# Reading a minibinder against an ankyrin repeat protein, one mutant at a time

Target (ankyrin repeat protein, *Leptospira interrogans*, possibly one domain of it): MQDLLLKAISAEDELQIQELIAKGADPNQMIYVRSLKVPLWFSALPISFSGGVKFKSNALRALLSSGADLNALSNSGESAMETLLYYCKGDTRFEESAKALLDAGIDLNAHKEESSSILRSAVYAKTASVRKVSFLLQAGADVNLADKITGKLL
Starting minibinder, 63 residues: MNEKKPVSFLRDMQKDDIDPKIMKVIINHVKSQGYYKIASKMSKLYKKYLKRKGLPISDDDDN

In silico complex, binder last:
């Protein structure tokens, strides 16, 4: 069942995605995607250091409409947006997929606390870029808050 | 309410090897939100960091 859903996502076969989920496939099942342990639906995202993985926007739409949990976290406790920041090399692919998540209603600032933690993630990622940081700022990422993990502002 | 200052974020970035172009984008954003005194302090710290690293310092006021 999982292998069939992954194949349908790769092919962007929206009807097959919907049918498999209706038959009991779980889009939120934790699986390995390119050495990351993430919800299965993250496989629609362009997550790869090599930059060869494309954003599967039609598959994402079918997944989200069929029960994919937009707020699901990876095994490491990272949101879909944080996973993109850490593992999406290309700026254009990041912008396309991040916009799709925002349009679906993901909240940049709702993670654990109101903070610059999404912005901190964007700045410290190996894939960091001016375009990714600029995109997040324009989308409303909060620059004002100290990261409480370090305790530096409190 | 977000009364906390971006200054602590900037201080953390000074300890790490953060891309100066990214730092410039953040300072300009802080400026655009009306936090001019904070942005000025961030710009001074950023220029001090560049000098310490032997990197170029712009004469055109943070750009």
């Amino acid at each position: 069942m999982q292998d069939l859903l992954l194949k349908a996502i790769s092919a962007e076969d929206e009807l097959q995605i919907q049918e498999l989920i209706a038959k009991g496939a779980d889009p939120n099942q934790m699986i390995y995607v390119r050495s990351l342990k993430v919800p299965l639906w993250f496989s629609a995202l362009p997550i790869s250091f090599s930059g060869g993985v494309k954003f599967k926007s039609n598959a994402l739409r079918a997944l989200l409409s069929s029960g994919a949990d937009l707020n699901a976290l990876s095994n490491s406790g990272e949101s879909a947006m944080e996973t993109l920041l850490y593992y999406c090399k290309g700026d254009t692919r990041f912008e396309e997929s991040a916009k799709a998540l925002l349009d679906a209603g993901i909240d940049l600032n709702a993670h654990k606390e109101e903070s610059s933690s999404i912005l901190r993630s964007a700045v410290y990622a190996k894939t960091a870029s001016v375009r990714k940081v600029s995109f997040l700022l324009q989308a409303g990422a909060d620059v004002n808050l100290a990261d409480k993990i370090t305790g530096k502002l409190l | 309410m977000n009364e906390k200052k971006p200054v602590s974020f900037l201080r953390d970035m000074q300890k790490d090897d953060i891309d100066p172009k990214i730092m410039k984008v953040i300072i300009n954003h802080v400026k655009s939100q009306g936090y001019y005194k904070i942005a000025s302090k961030m710009s001074k710290l950023y220029k001090k960091y560049l000098k310490r690293k032997g990197l170029p310092i712009s004469d055109d006021d943070d750009n």

Everything below is computational: the structures are modelled, the outcomes come from a model's own judgement of the interface, and nobody has measured binding.

## The site

Ankyrin repeats are stacked pairs of short helices, a fold well known for binding other proteins. In the starting model, the binder lays its first two helices, and the loop between them, against the target.

From helix 1, the binder's F9 rests on the target's L119 and R120, D12 forms a salt bridge with R120, M13 sits against V123, and D16 hydrogen-bonds to Y124. I18, in the loop, covers V123 and Y124. From helix 2, I22 is buried against A128, S129, V130 and V133, and H29 lies on L137. Each mutant below was made from the parent sequence, meaning the best design up to that point.

## The N-terminal end and the face of helix 2

The first mutant combined N2->L, K4->R, S8->Y and H29->I. Logged result: predicted affinity for the target worsened, so the parent sequence stayed. H29 had rested on the target's L137, while K4 and S8 had only light contact with the loop around N144 to K148, and N2 had none that lasted. The model gave no trustworthy placement for the new side chains. Isoleucine is nonpolar and should tolerate L137, so the contacts don't say which change hurt.

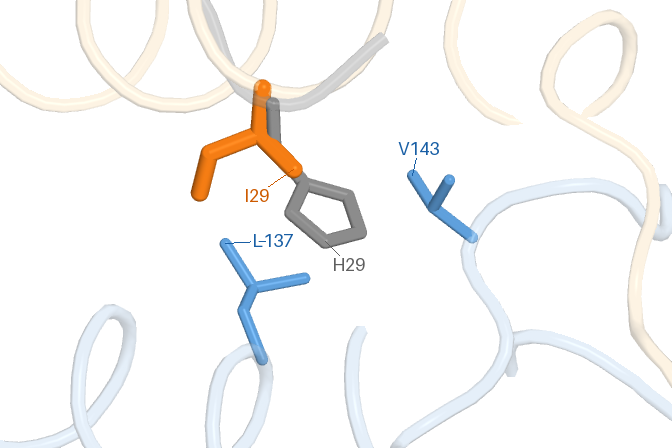
H29->I, with the old side chain in gray, the new one in orange and the target's L137 and V143 in blue; the variant is laid onto the earlier pose. The close-ups each come from a single predicted structure, whose polar contacts are dashed; the discussion ignores those that don't recur across predictions.

Next came a single change, Y35->F, in the loop after helix 2. Relative to the parent sequence, it is predicted to bind about the same, and it was not carried forward. Position 35 had no lasting contact with the target before or after, although the modelled pose shifted a little. Losing one hydroxyl there probably matters little because the side chain isn't part of the interface.

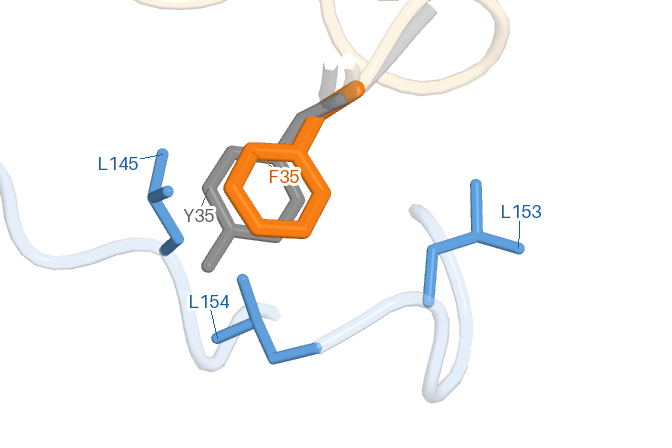
Y35->F, with the target's L145, L153 and L154; the old binder is laid onto the new pose.

The next mutant carried P6->N, S8->R and I22->E. It yields a binder predicted to grip the target less firmly than the parent sequence, which was kept. I22 had been buried against the target's A128, S129, V130 and V133; P6 and S8 only brushed V143 and A146. No reliable new pose came out. A likely contributor is glutamate's negative charge facing a mostly nonpolar patch, though three changes were made at once.

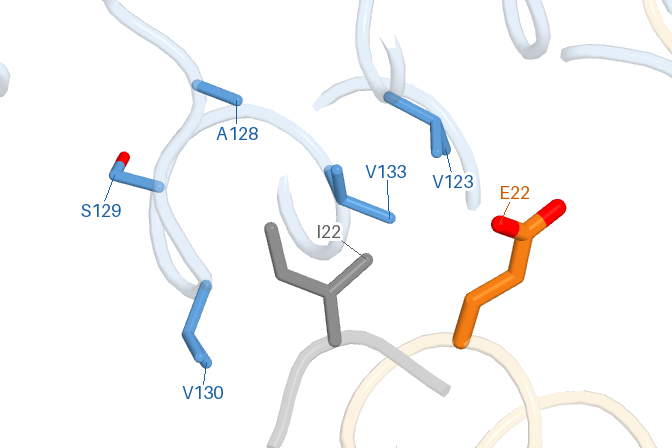
I22->E, with the target's V123, A128, S129, V130 and V133; the variant is laid onto the earlier pose.

V25->N was tested alone. With it, the binder appears, by prediction, to bind the target less tightly, and the parent sequence stood. V25 sits about one turn along helix 2 from I22 and had light contact with the target's V130, V133, S134 and L137. The model could not place the asparagine variant with confidence. Since nothing else changed, the predicted loss belongs to this position, plausibly because a polar amide replaced a nonpolar side chain beside valines and a leucine.

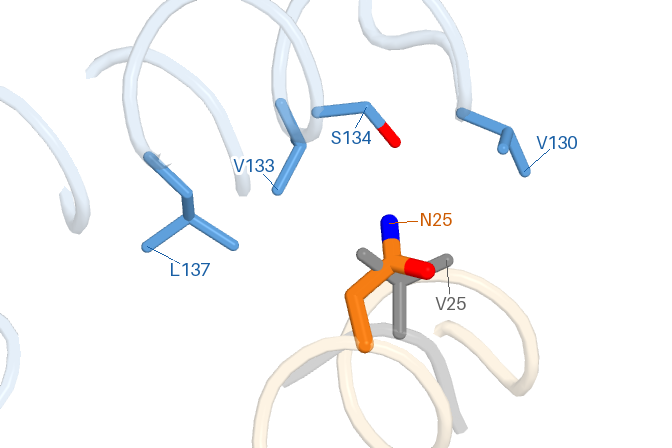
V25->N, with the target's V130, V133, S134 and L137; the variant is laid onto the earlier pose.

Another mutant joined K4->Q, P6->Q, I22->D and I26->V. With these, the predicted hold of the binder on the target loosens, and the parent sequence was retained. I22 again gave up its place on the A128 to V133 patch, this time to aspartate. I26 had touched V123, V133 and V143 only lightly, and its change to valine is a small trim. The charge at position 22 is the likelier problem, but the changes can't be separated, and the new pose was too uncertain to read.

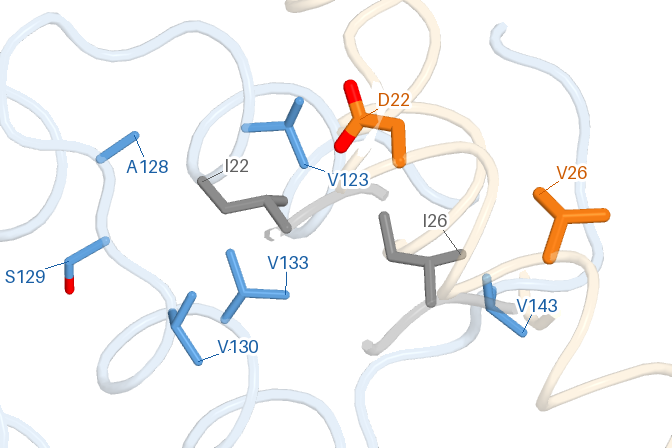
I22->D and I26->V, with the target's V123, A128, S129, V130, V133 and V143; the variant is laid onto the earlier pose.

## F9, I18 and I22

This mutant held K4->Q, P6->R, F9->M and I18->Q. It engaged the target less strongly than the parent sequence did, according to the prediction, and was dropped. Two main contacts were altered together: F9 on the target's L119 and R120, and I18 on V123 and Y124. No dependable pose replaced them. Glutamine is polar where isoleucine had met a valine and a tyrosine, which may have cost something, and methionine gives up the aromatic ring at position 9.

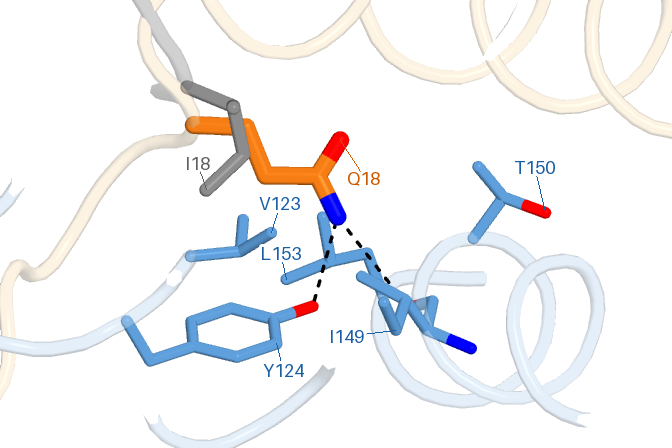
I18->Q, with the target's V123, Y124, I149, T150 and L153.

S8->P, I22->S and Y35->G came next. Logged result: predicted affinity worsened, and the parent sequence remained. Y35 had no lasting contact to lose, and S8 only grazed A146. I22 had far more at stake, against A128, S129, V130 and V133. Serine is smaller and more polar, so it probably fills that patch poorly. Proline in helix 1 and glycine in the loop could also have disturbed the binder's fold, and the model's unsure placement doesn't settle it.

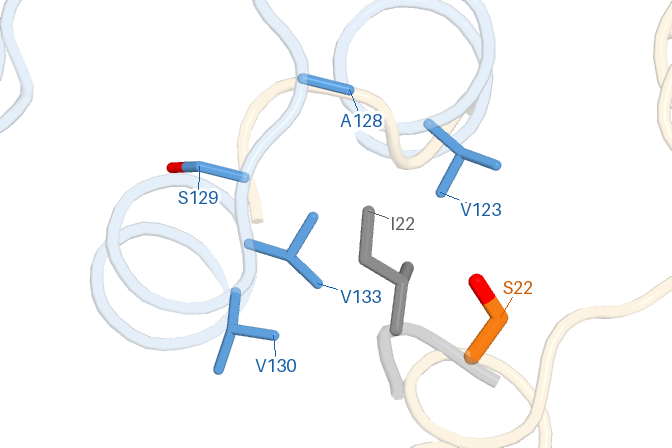
I22->S, with the target's V123, A128, S129, V130 and V133; the variant is laid onto the earlier pose.

The following mutant had K4->R, K5->A and I22->K. Relative to the parent sequence, it is predicted to bind less well, so nothing was carried over. K4->R keeps the positive charge, while K5->A removes one that lay lightly against the target's N144. At position 22, lysine put a positive charge where isoleucine had covered the valine-rich patch. That is a plausible cause, since the negatively charged replacements there also appeared in weaker mutants, but again the change was not tested alone.

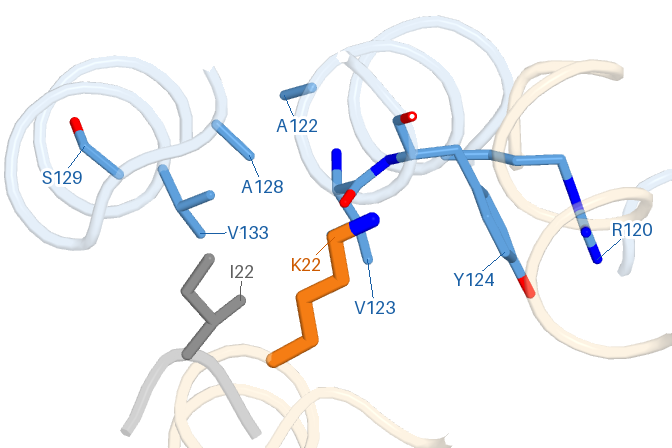
I22->K, with the target's R120, A122, V123, Y124, A128, S129 and V133; the variant is laid onto the earlier pose.

F9->Y, I22->P and H29->Y were then combined. The result is a binder predicted to grip the target less firmly than the parent sequence, which was kept. All three residues had been real contacts: F9 on L119 and R120, I22 on the A128 to V133 patch, H29 on L137. The model offered no confident arrangement for the replacements. Proline generally disfavors the middle of a helix, and position 22 lies in helix 2, so that change is a reasonable suspect.

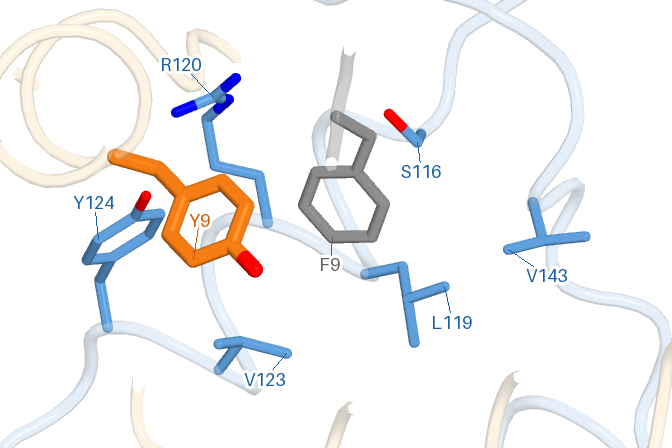
F9->Y, with the target's S116, L119, R120, V123, Y124 and V143; the variant is laid onto the earlier pose.

Next were K4->R, I18->D and H29->R. With them, the binder appears, by prediction, to bind the target less tightly, and the parent sequence was unchanged. I18 had covered V123 and Y124, and H29 had rested on L137. Both replacements are charged and both positions face largely nonpolar target residues, which probably counts against them. The new pose was not dependable enough to divide the blame.

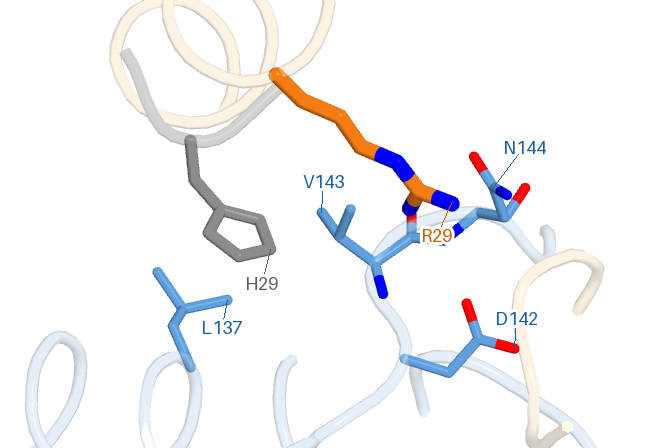
H29->R, with the target's L137, D142, V143 and N144; the variant is laid onto the earlier pose.

## The far end of helix 2 and the C-terminal tail

This mutant brought together K21->E, V30->I, Y36->H and D60->S. With these, the predicted hold on the target tightens, and all four became part of the parent sequence. V30 had only grazed the target's V143; isoleucine, slightly larger and still nonpolar, makes a fuller contact there. E21 touches V130 as lightly as K21 did, and positions 36 and 60 had no lasting contact before or after. The pose also shifted, letting the side chain of the binder's K41 hydrogen-bond to the backbone of L154. The V30->I contact is an appealing explanation, but the changes were never separated.

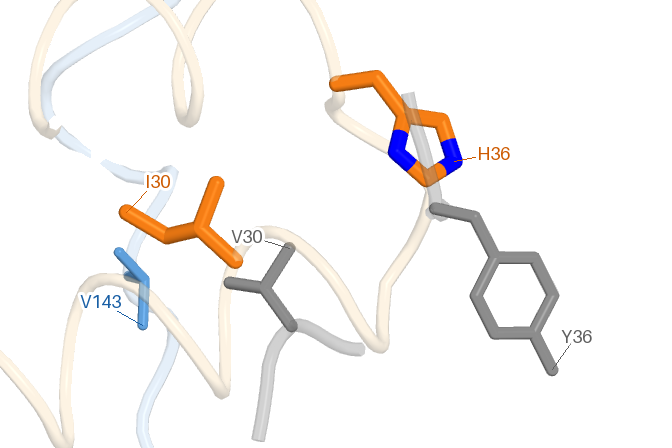
V30->I and Y36->H, with the target's V143.

S58->K followed alone, in the loop near the C-terminus. This variant engaged the target far more strongly than the parent sequence did, by prediction, and it was carried forward. Yet K58 has no lasting contact with the target, and neither did S58. The pose shifted: K5 now lay against N144 and V25 against S134, while the K41 bond to L154 disappeared. The contacts don't explain how a lysine off the interface would produce so large an effect.

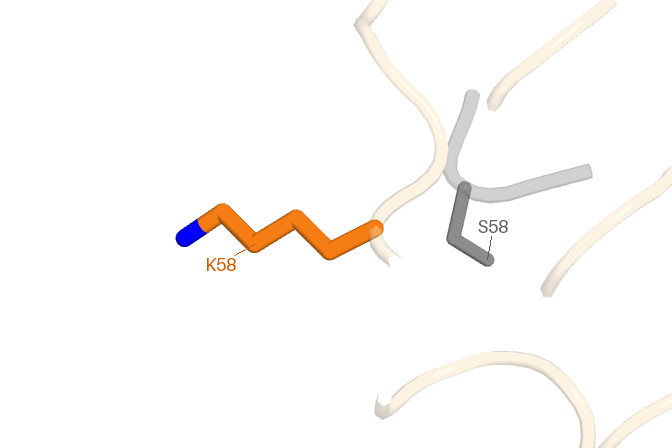
S58->K; no target residue is close enough to be drawn.

## The N-terminus and helix 1, revisited

The next mutant held K5->T, F9->L and I22->W. Logged result: predicted affinity worsened by a large margin, and the parent sequence stayed. In the shifted pose, K5's side chain had hydrogen-bonded to the backbone of N144, F9 had reached L119, R120 and V123, and I22 had covered V123, S129, V130 and V133. The model lost confidence in the placement of all three. Tryptophan is nonpolar, so polarity can't be the objection at position 22; its bulk may be.

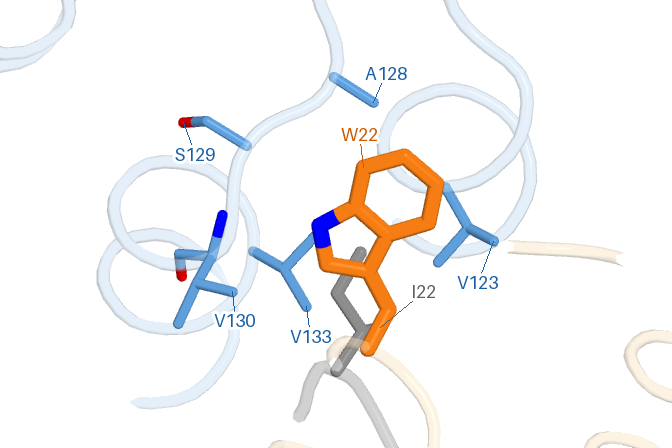
I22->W, with the target's V123, A128, S129, V130 and V133.

N2->L was then tried by itself. Relative to the parent sequence, it is predicted to bind far less well, and it was rejected. N2's backbone had hydrogen-bonded to the target's N144, and L2 kept no lasting contact. The pose moved: F9 and M13 gained contact with Y124, but K5 came off N144 and V25 came off S134. Leucine swaps a small polar side chain for a greasy one, which may suit this end of the binder poorly; the lost contacts fit the prediction but don't prove the cause.

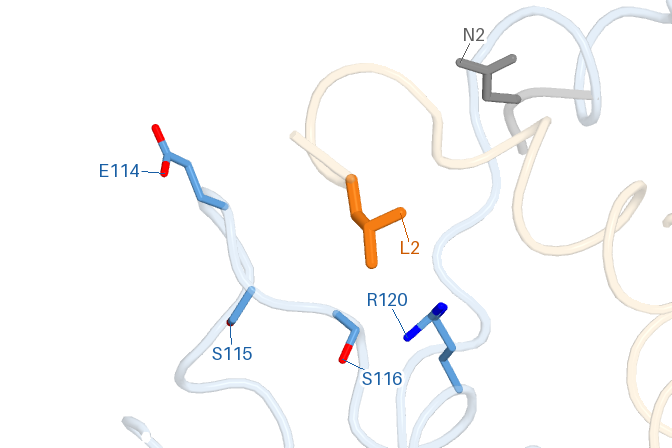
N2->L, with the target's E114, S115, S116 and R120; the old binder is laid onto the new pose.

F9->Q, D12->I, I18->F and V25->Q came as a set. They yield a binder predicted to grip the target much less firmly than the parent sequence, which was kept. D12 had a salt bridge with R120 and a backbone hydrogen bond to Y124; I12 had neither. Q9 lost L119, R120 and V123, F18 kept only faint contact with Y124 and A125, and Q25 slipped from S134 to a light touch on V130. The binder took up a different pose. Isoleucine can't pair with R120's charge, which probably contributed, but four contact positions changed together.

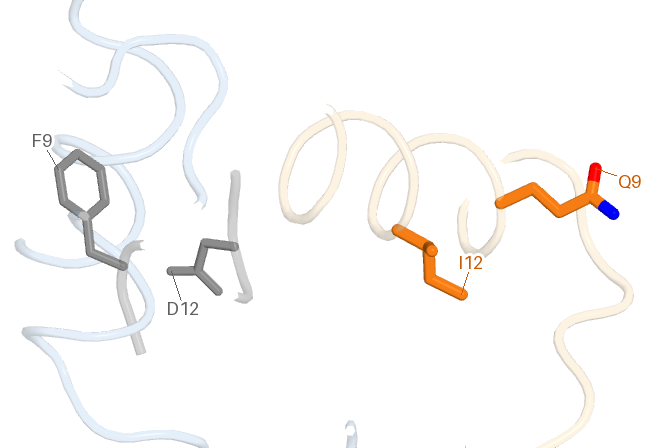
F9->Q and D12->I, with the old binder laid onto the new pose; no target residue is close enough to be drawn.

## Away from the contact face, then back to it

M23->Q, Y35->D and D59->P were made together. With them, the binder appears, by prediction, to bind the target more tightly, and all three joined the parent sequence. None of these positions had lasting contact with the target before or after, so the contacts don't explain the gain. Two of the changes add polarity or charge on side chains outside the interface, which may suit exposed positions, but that is only a guess.

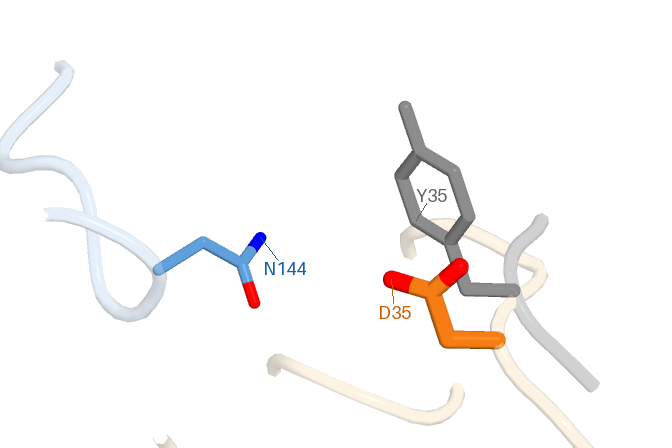
Y35->D, with the target's N144.

Then came N2->K, F9->Y, V25->S and D35->Y, the last restoring the starting residue. With these, the predicted hold on the target loosens greatly, and the mutant was set aside. Some contacts looked respectable: Y9 stayed on L119 and R120 and hydrogen-bonded to R120's backbone, S25 hydrogen-bonded to S134, and K2 grazed S115. But Y9 lost V123, and D12, though unchanged, lost both its salt bridge with R120 and its backbone bond to Y124. Losing that charge pairing probably outweighed the new polar contacts.

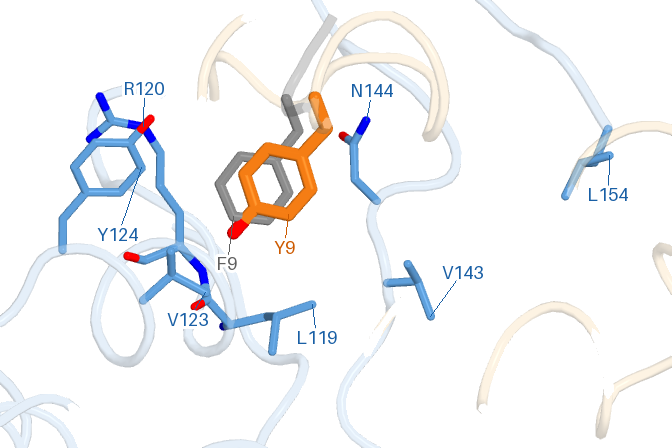
F9->Y, with the target's L119, R120, V123, Y124, V143, N144 and L154.

The best design overall is therefore the parent sequence that entered that comparison. It differs from the start by K21->E, M23->Q, V30->I, Y35->D, Y36->H, S58->K, D59->P and D60->S, and its predicted binding is far better than the starting design's.

Best design: MNEKKPVSFLRDMQKDDIDPEIQKVIINHIKSQGDHKIASKMSKLYKKYLKRKGLPIKPSDDN

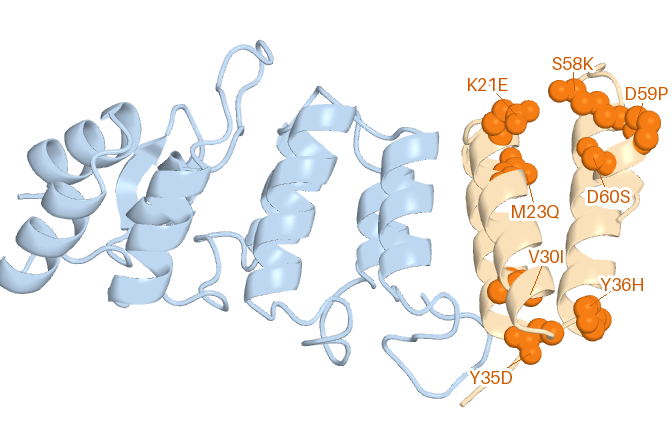
The whole complex, target in pale blue and binder in pale orange, with the side chains that differ from the start shown as orange spheres.

## What this target wants from a binder

The predictions favor keeping a nonpolar core on helix 2. At position 22, isoleucine sits on V123, S129, V130 and V133; acidic, basic, small polar, proline and tryptophan replacements all appeared in weaker mutants, though never alone. Position 25 is clearer: V25->N failed by itself in the predictions, and glutamine and serine appeared in losing sets, so valine looks like the safe choice. Isoleucine at position 30 offers a good contact with V143, and H29 is best left on L137.

On helix 1, they favor phenylalanine at position 9 against L119, R120 and V123, and aspartate at 12 to pair with R120. M13 and D16 were never changed, so they are simply worth keeping on V123 and Y124. In the loop, I18 suits V123 and Y124; glutamine, aspartate and phenylalanine all came in weaker combinations. Near the N-terminus, keep N2, since leucine there alone was predicted to do great harm, and keep K5 beside N144 and A146.

What to avoid is charge or polarity facing the valine-rich patch, and losing the negative charge that meets R120. Changes away from the contact face deserve testing too: S58->K brought a large predicted gain without touching the target, for reasons the model doesn't show.